The target is a bacterial protein containing a DUF86 domain. The site on it is a largely helical surface with adjoining loops, where hydrophobic side chains lie among charged and polar ones, and the binder is a nanobody.

Target sequence: MLSPEDAVRLRHMLEATEKAMTFSKNRTRADLDTDEQLTLALTRLLEIIGEAAAAVSESVRNQDTGISWRAIIGTRNRLIHGYFDVDKDIIWKIISQDLPHLLAELRRRLA

Starting nanobody: EVQLVESGGGVVQPGGSLRLSCVASRIKYGILNMAWYRQTPGNQRDWLATIPLFVGPKYADSVKGRFTVSRDNAKNTVYLQMNSLRPEDTALYYCRDEYSGYWGQGTLVTVSS

Computed backbone of the complex, before any changes:
């Protein structure tokens, strides 16, 4: 049974995941090179997912091995490289390949 | 640019176990979505398991319950624990970085009495 606080954090992860998938719908990797607004929005949504995951209690994170909590929490460090660089390839790989799986797992937990 | 090196293959009797490793190097941000495949001569590579970045692993029906994939992100390494090995598991085993599409060189597993 989730505490109210943990349920809120999972819902924040879910909502940010849904928004990232919505914003990237019918888009391509190349769009990140030409649409700065999209890139900034997706980058921020991935950061929100990581921040919300970090706020989930340690007991829930330790019990729930179906979600890779450390990887999610560490997403910001994966995205930012160097002084000015956000890695658009990694942003796109996470959005297109990993977020659909995470969405399904989050929906199961909040159902 | 990523480089993948598999190891841990060898000869084992039916019913035995092996643990394969795949070490990734020349990666900028760590390993992401990784997978294991195998190939017999004259055939295409068969998918065995995927270990995504954010969720738990998925397995092909042919190996589910016998093989377990795991990852150590700090070492940029993925593992394939193979139990209850059968002669039909004899193959060249590859890891793959699913994001870049790069393959390792493979490690040979031979299951024979």
């Amino acid at each position: 049974m989730l505490s109210p606080e943990d349920a809120v954090r999972l819902r924040h992860m879910l909502e940010a995941t849904e928004k990232a998938m919505t914003f990237s719908k019918n888009r391509t990797r190349a769009d990140l090179d030409t649409d700065e607004q999209l890139t900034l929005a997706l980058t921020r949504l991935l950061e929100i997912i990581g921040e919300a995951a970090a706020a989930v209690s340690e007991s829930v994170r330790n019990q729930d091995t179906g979600i890779s909590w450390r990887a999610i929490i560490g997403t910001r460090n994966r995205l930012i490289h160097g002084y000015f660089d956000v890695d658009k390839d990694i942003i796109w790989k996470i959005i297109s390949q990993d977020l659909p799986h995470l969405l399904a797992e989050l929906r199961r937990r909040l159902a | 640019e990523v480089q993948l090196v598999e190891s841990g293959g060898g000869v084992v009797q039916p019913g035995g176990s092996l643990r394969l490793s795949c070490v990734a190097s020349r990666i900028k941000y760590g390993i992401l979505n990784m997978a294991w495949y195998r190939q017999t001569p004259g055939n295409q590579r068969d998918w065995l398991a995927t270990i995504p970045l954010f969720v738990g692993p998925k397995y092909a029906d042919s190996v589910k319950g016998r093989f377990t994939v795991s990852r150590d992100n700090a070492k940029n390494t993925v593992y394939l624990q193979m139990n209850s090995l059968r002669p039909e598991d004899t193959a060249l085993y590859y890891c793959r970085d699913e994001y870049s599409g790069y393959w390792g060189q493979g490690t040979l597993v031979t299951v024979s009495s």

Residues are numbered sequentially along each chain, not by an antibody scheme. Every structure and binding outcome here comes from computation, with no measurement behind it.

At the start, Tyr29 and Leu32 of the nanobody's CDR1 loop meet the target around Arg78. In CDR2, Phe54 lies against the target's Ala71, Ile72, Ile94, Asp98, Leu99 and Leu102. In CDR3, Tyr99 rests on the target's Lys93 and Gln97 and hydrogen-bonds to its Asp98.

## Mutant 1: G56S

The thing to know about G56S is that it leaves the predicted interaction about as strong as before. Gly56 in CDR2 makes a backbone-to-backbone hydrogen bond with the target's Gly66. Serine keeps that bond, which needs no side chain, and adds some packing there, while the binder's Tyr29 loses the target's His81. The starting design stays.

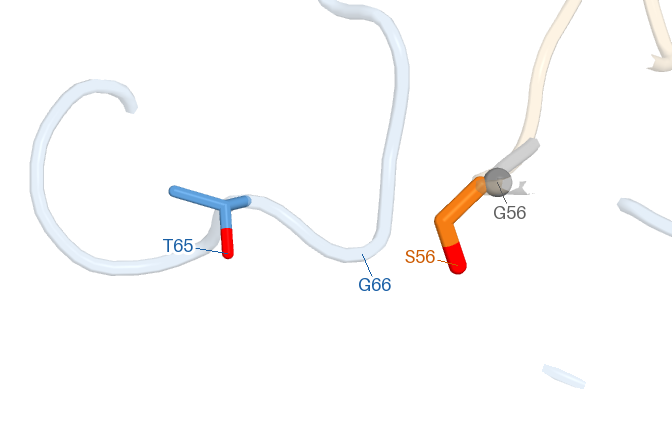
G56S beside the target's Thr65 and Gly66, with the old side chain gray, the new one orange and target residues blue. Throughout, dashed lines are the polar contacts of just the one model drawn; the text follows the consensus of the predictions, so the two can differ.

## Mutant 2: L32T

The interaction made by the L32T mutant is predicted to gain strength over the starting design. Leu32 in CDR1 packs against the target's Arg78, which the shorter threonine only grazes. Meanwhile the binder's Tyr99 picks up the target's Ile90 and Ile94, so trimming one side chain may let another loop settle onto hydrophobic surface. L32T is carried forward.

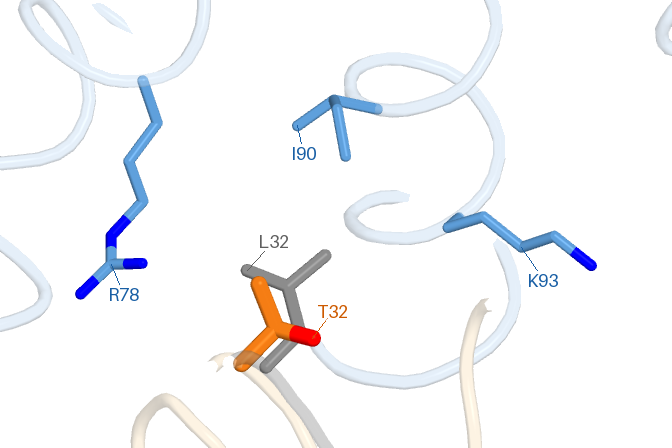
L32T with the target's Arg78, Ile90 and Lys93.

## Mutant 3: Y99L

Y99L: a much worse binder, by prediction, than the best design so far. Tyr99 spreads across the target's Ile90, Lys93, Ile94, Gln97 and Asp98, with its side chain hydrogen-bonding to the last. Leucine has neither the broad ring nor the hydroxyl, and the mutant cannot be placed reliably on the target. Tyrosine stays.

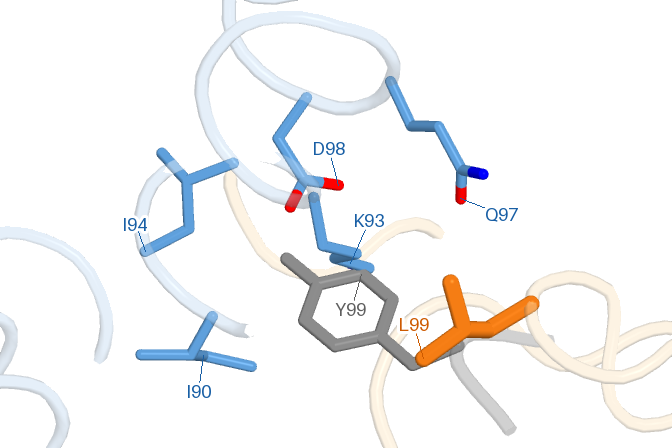
Y99L with the target's Ile90, Lys93, Ile94, Gln97 and Asp98.

## Mutant 4: V55H

The binder with V55H is expected to underperform the best design so far by a wide margin. Val55 in CDR2 packs on the target's His101 and Glu105, and its backbone bonds to the target's Ser68. Histidine yields no trustworthy complex, perhaps because a larger, polar ring does not fit where compact valine does. The edit is dropped.

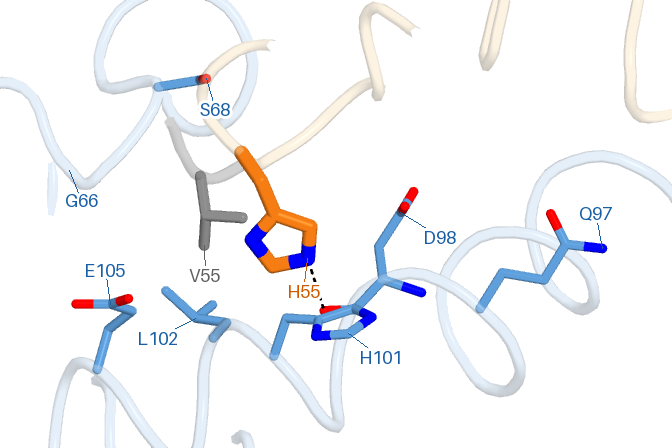
V55H with target residues including Ser68, His101 and Glu105.

## Mutant 5: G30Y

With G30Y, predicted binding stays about level with the best design so far. Gly30 in CDR1 hardly reaches the target, whereas tyrosine packs on its Arg78 and Ile90 and makes a backbone bond to its Lys93. The binder's Lys28 also gains a salt bridge to the target's Asp89. However, the binder's Tyr29 gives up its backbone bond to Arg78, among other losses, and the changes seem to cancel. Glycine is kept.

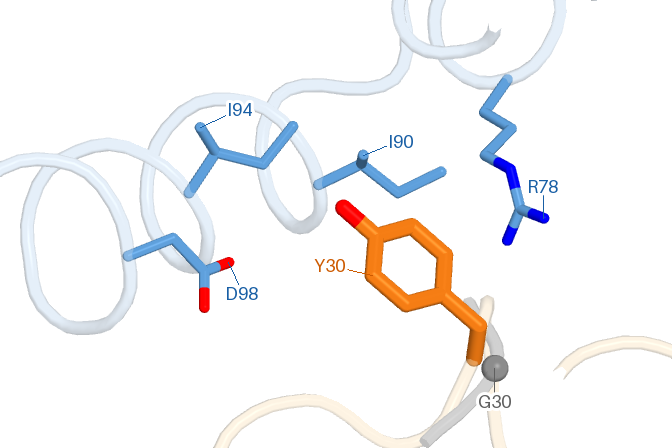
G30Y with the target's Arg78, Ile90, Ile94 and Asp98, the old binder laid onto the new pose.

## Mutant 6: S100F

What matters about S100F is that it strengthens the modelled interaction. Ser100 in CDR3 has no lasting contact with the target, but phenylalanine packs on its Asp89, Ile90 and Lys93. An aromatic ring plausibly suits this patch because it can cover both the isoleucine and the hydrocarbon stem of the lysine. S100F joins L32T in the best design so far.

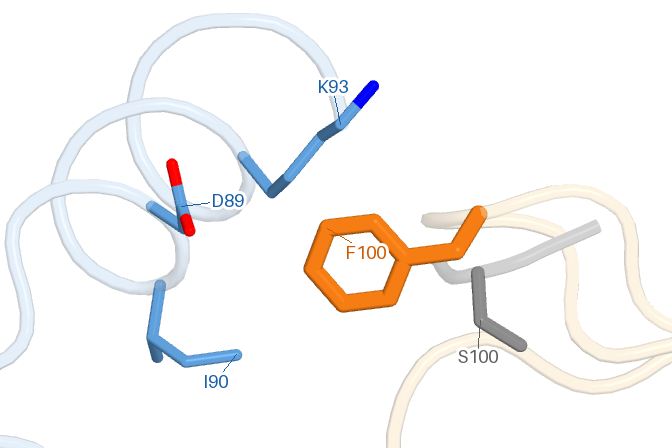
S100F with the target's Asp89, Ile90 and Lys93.

## Mutant 7: G56S/F100K

The G56S/F100K mutant's predicted interaction loses much strength against the best design so far. Ser56 again keeps the backbone bond to the target's Gly66. Lys100 makes none of phenylalanine's contacts, nor a salt bridge to the target's Asp89, and neighboring Tyr99 loses its bonds to the target's Lys93 and Asp98. Since G56S alone was neutral earlier, F100K is the likelier cause. Neither edit is kept.

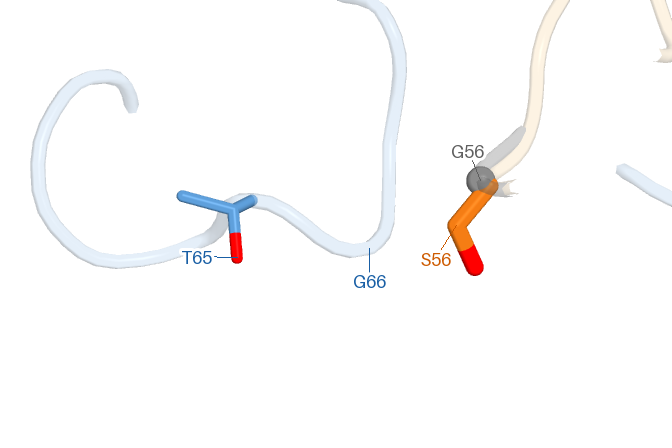
The G56S edit of this pair, with the target's Thr65 and Gly66.

## Mutant 8: F100Y

F100Y: a far weaker predicted binder than the best design so far. Tyrosine adds only a hydroxyl, yet the ring no longer holds against the target's Asp89, Ile90 and Lys93. The binder's Leu53 and Tyr99 also lose backbone bonds to the target. The hydroxyl may be hard to accommodate in the position phenylalanine takes, though the contacts do not show why. Phe100 stays.

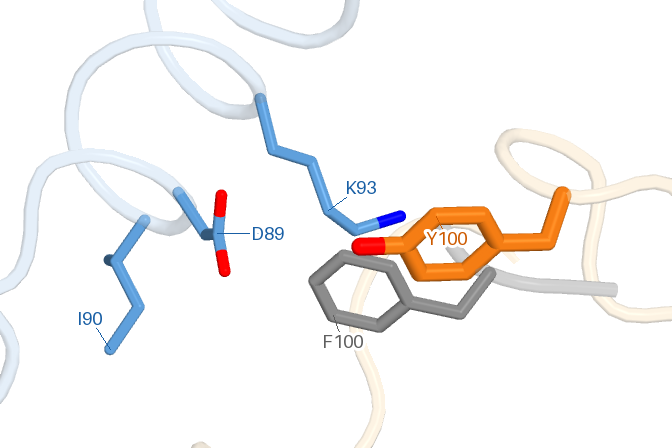
F100Y with the target's Asp89, Ile90 and Lys93.

## Mutant 9: Y99Q

The binder with Y99Q is predicted to fall far short of the best design so far. Glutamine could in principle hydrogen-bond to the target's Asp98, but it has no ring to lay across the target's Lys93, Ile94 and Gln97, and no dependable pose emerges. Together with leucine, this suggests that neither polarity nor hydrophobicity alone replaces tyrosine. The edit is discarded.

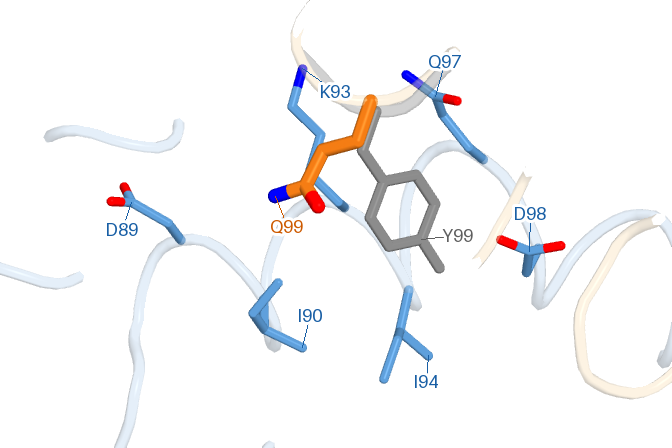
Y99Q with target residues including Lys93, Ile94, Gln97 and Asp98, the mutant laid onto the earlier design's pose.

## Mutant 10: G30S

For G30S, computed binding deteriorates sharply relative to the best design so far. Like glycine, serine only brushes the target's Arg78, but the flanking Tyr29 and Ile31 both lose their backbone bonds to that arginine. Glycine may allow a loop shape that side chains disturb. Tyrosine at this position also cost the Tyr29 bond, but brought new contacts in exchange, and serine brings none. Gly30 remains.

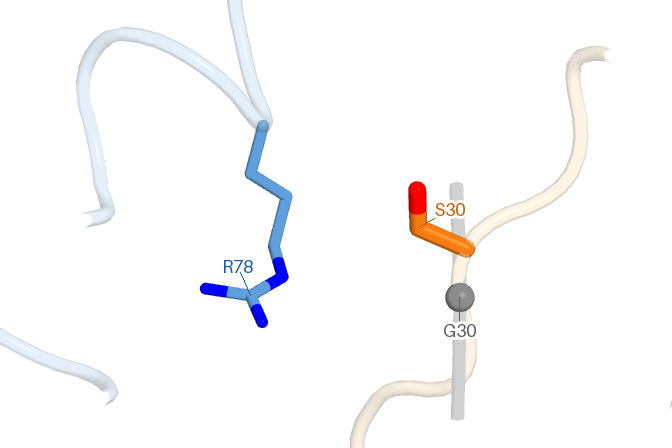
G30S with the target's Arg78.

## Mutant 11: N33Q/P52F

The point to note about N33Q/P52F is that it strengthens the predicted interaction. Asn33 in CDR1 and Pro52 in CDR2 both sit at the limit of contact. Glutamine, one carbon longer, hydrogen-bonds to the target's Asp98 and the backbone of its Gln97, while Phe52 packs on its His101. Both seem to close a gap, but the gain cannot be divided between them. Both are carried forward.

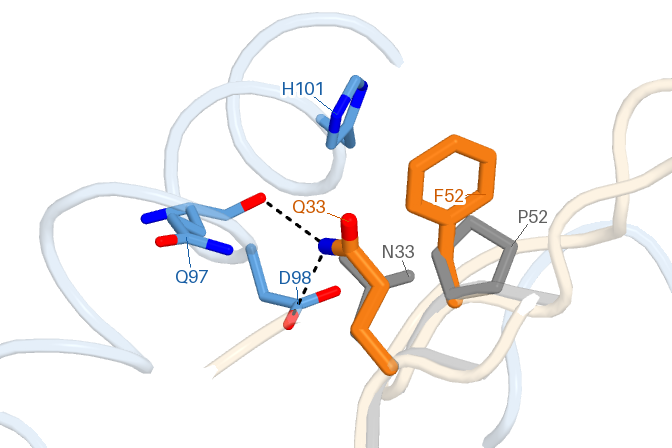
N33Q/P52F with the target's Gln97, Asp98 and His101.

## Mutant 12: F52I

The interaction made by the F52I mutant is modelled as much weaker than that of the best design so far. Isoleucine still packs on the target's His101, but the binder's Gln33 loses both its hydrogen bonds and Tyr29 loses its bond to the target's Arg78. A flat ring against the histidine may seat the binder in a way that a branched side chain does not. Phe52 is retained.

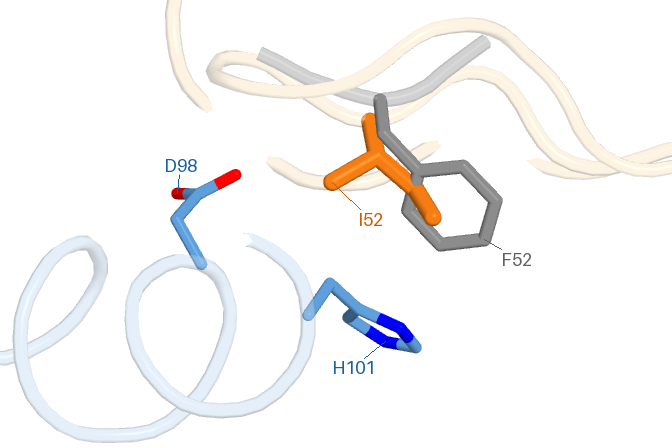
F52I with the target's Asp98 and His101.

## Mutant 13: G30H/K58S

G30H/K58S: a much poorer binder in prediction than the best design so far. His30 hydrogen-bonds to the target's Asp87, packs on its Ile90 and makes a backbone bond to its Lys93. In CDR2, Ser58 gives up lysine's faint touch on the target's His101. The binder's Tyr29 loses the target's Arg78 and Ile90, and Gln33 loses its bond to the target's Gln97. The new contacts apparently fail to repay these losses, though neither edit can be singled out. Both are dropped.

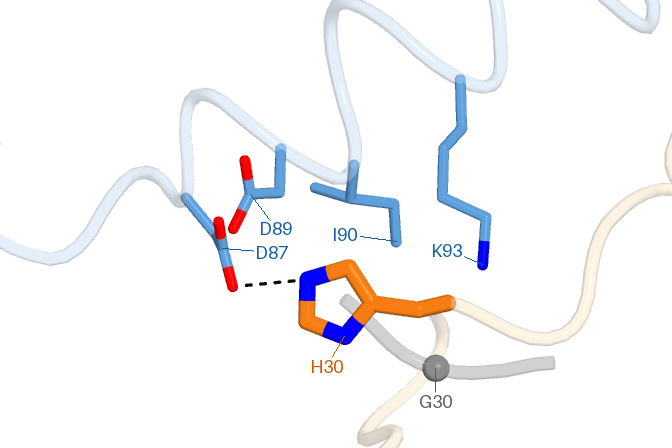
The G30H edit with the target's Asp87, Asp89, Ile90 and Lys93, the old binder laid onto the new pose.

## Mutant 14: I31T/Y99F

The binder with I31T/Y99F is expected to do far worse than the best design so far. Thr31 in CDR1 lacks isoleucine's backbone bond to the target's Arg78. Phe99 packs on the target's Trp92, Lys93 and Gln97, but loses Ile94, the backbone bond to Lys93 and, having no hydroxyl, the bond to Asp98. The binder's Gln33 loses its bonds too. Either edit could be responsible, and neither is kept.

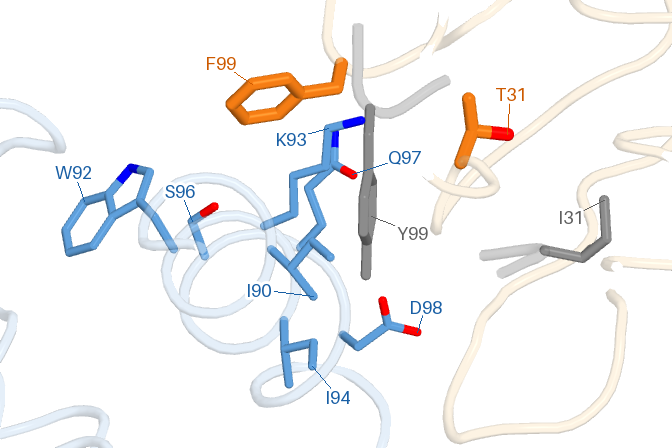
I31T/Y99F with target residues including Trp92, Lys93, Ile94, Gln97 and Asp98.

## Mutant 15: Y99A

With Y99A, predicted binding drops steeply from the best design so far. Alanine keeps the backbone bond and packing at the target's Lys93, but cannot reach its Ile94, Gln97 or Asp98. The binder's Gln33 again loses both bonds, suggesting that tyrosine also helps hold nearby contacts in place. Tyr99 stays.

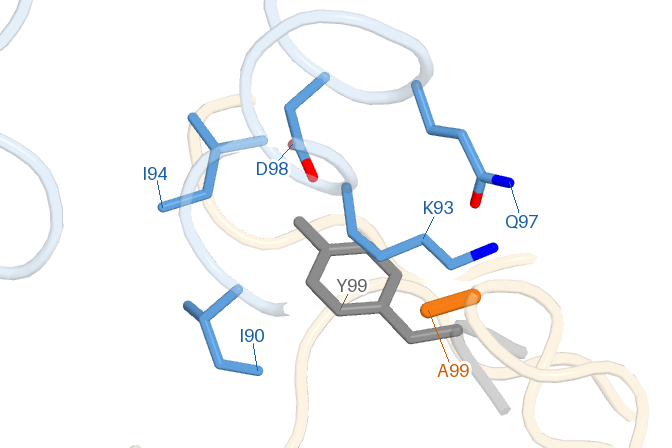
Y99A with the target's Ile90, Lys93, Ile94, Gln97 and Asp98.

## Mutant 16: F54K/Y99G

The thing to know about F54K/Y99G is that it greatly weakens the predicted interaction. Lys54 puts a charge where phenylalanine meets the target's Ala71, Ile72, Ile94, Leu99 and Leu102, and Gly99 removes the tyrosine side chain entirely. No credible placement on the target results. Since other replacements of Tyr99 are costly by themselves, the effect of F54K alone is unknown. Both edits are discarded.

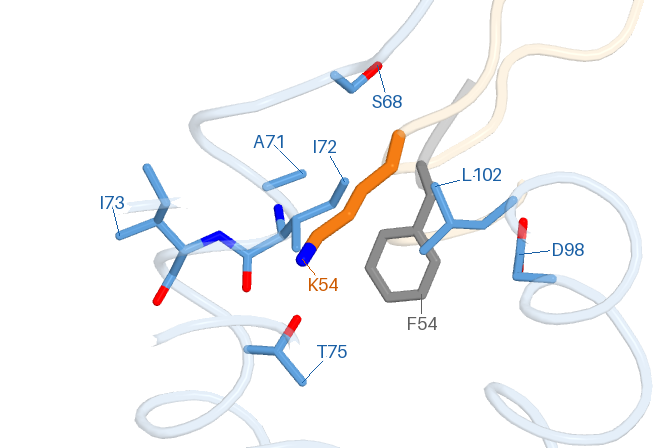
The F54K edit with target residues including Ala71, Ile72 and Leu102, the mutant laid onto the earlier design's pose.

## Mutant 17: L53G

The L53G mutant's computed interaction loses strength against the best design so far. Leu53 in CDR2 packs on the target's Ile94 and Asp98. Glycine keeps the backbone bond to Asp98 but none of that packing, and the binder's Tyr99 also leaves Ile94. The surviving bond may explain why the loss is not larger. Leucine is kept.

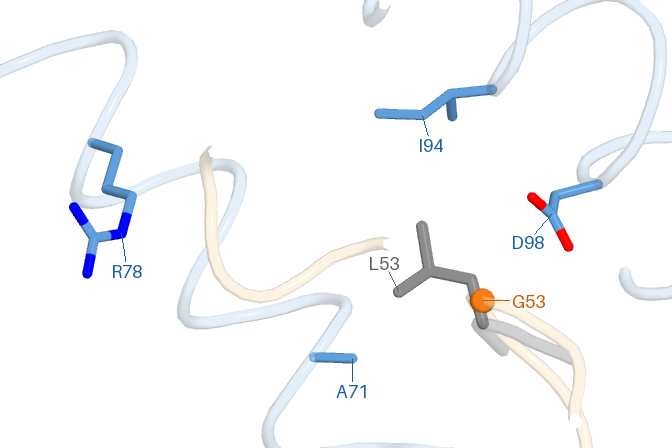
L53G with the target's Ala71, Arg78, Ile94 and Asp98.

## What this target wants

The best design overall carries L32T/N33Q/P52F/S100F. It is predicted to bind far better than the starting nanobody, with a confidently modelled interface.

Final nanobody: EVQLVESGGGVVQPGGSLRLSCVASRIKYGITQMAWYRQTPGNQRDWLATIFLFVGPKYADSVKGRFTVSRDNAKNTVYLQMNSLRPEDTALYYCRDEYFGYWGQGTLVTVSS

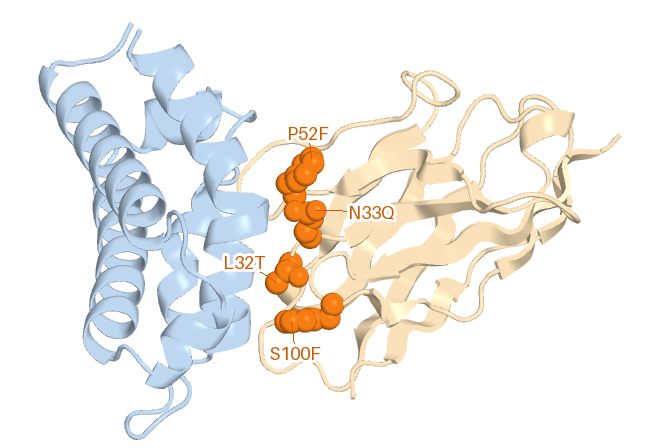
The whole final complex, with the target pale blue, the binder pale orange and side chains that differ from the start as orange spheres.

The predictions favor a binder that covers the target's helical surface with hydrophobic side chains and gathers hydrogen bonds around its Asp98. In CDR3, they favor Tyr99, which supplies both a ring and a bond to that aspartate, and Phe100 over the target's Ile90 and Lys93. In CDR2, they favor Phe52 against the target's His101, Leu53 on its Ile94 and a compact Val55. The binder's Phe54 fills the main hydrophobic patch, although it is never changed alone.

In CDR1, the preference is for the smaller threonine at position 32, for Gln33 reaching the target's Gln97 and Asp98 with Phe52 present, and for Gly30, which accompanies the backbone bonds to the target's Arg78. Tyr30 and Ser56 are each tolerated in an earlier design, with no predicted gain.

The predictions argue against replacing Tyr99, putting a polar tip or charge at position 100, placing histidine at 55, isoleucine at 52 or serine at 30, and stripping the side chain from 53. They also favor judging each edit across the whole interface, since a new contact at one position often comes with lost hydrogen bonds at another.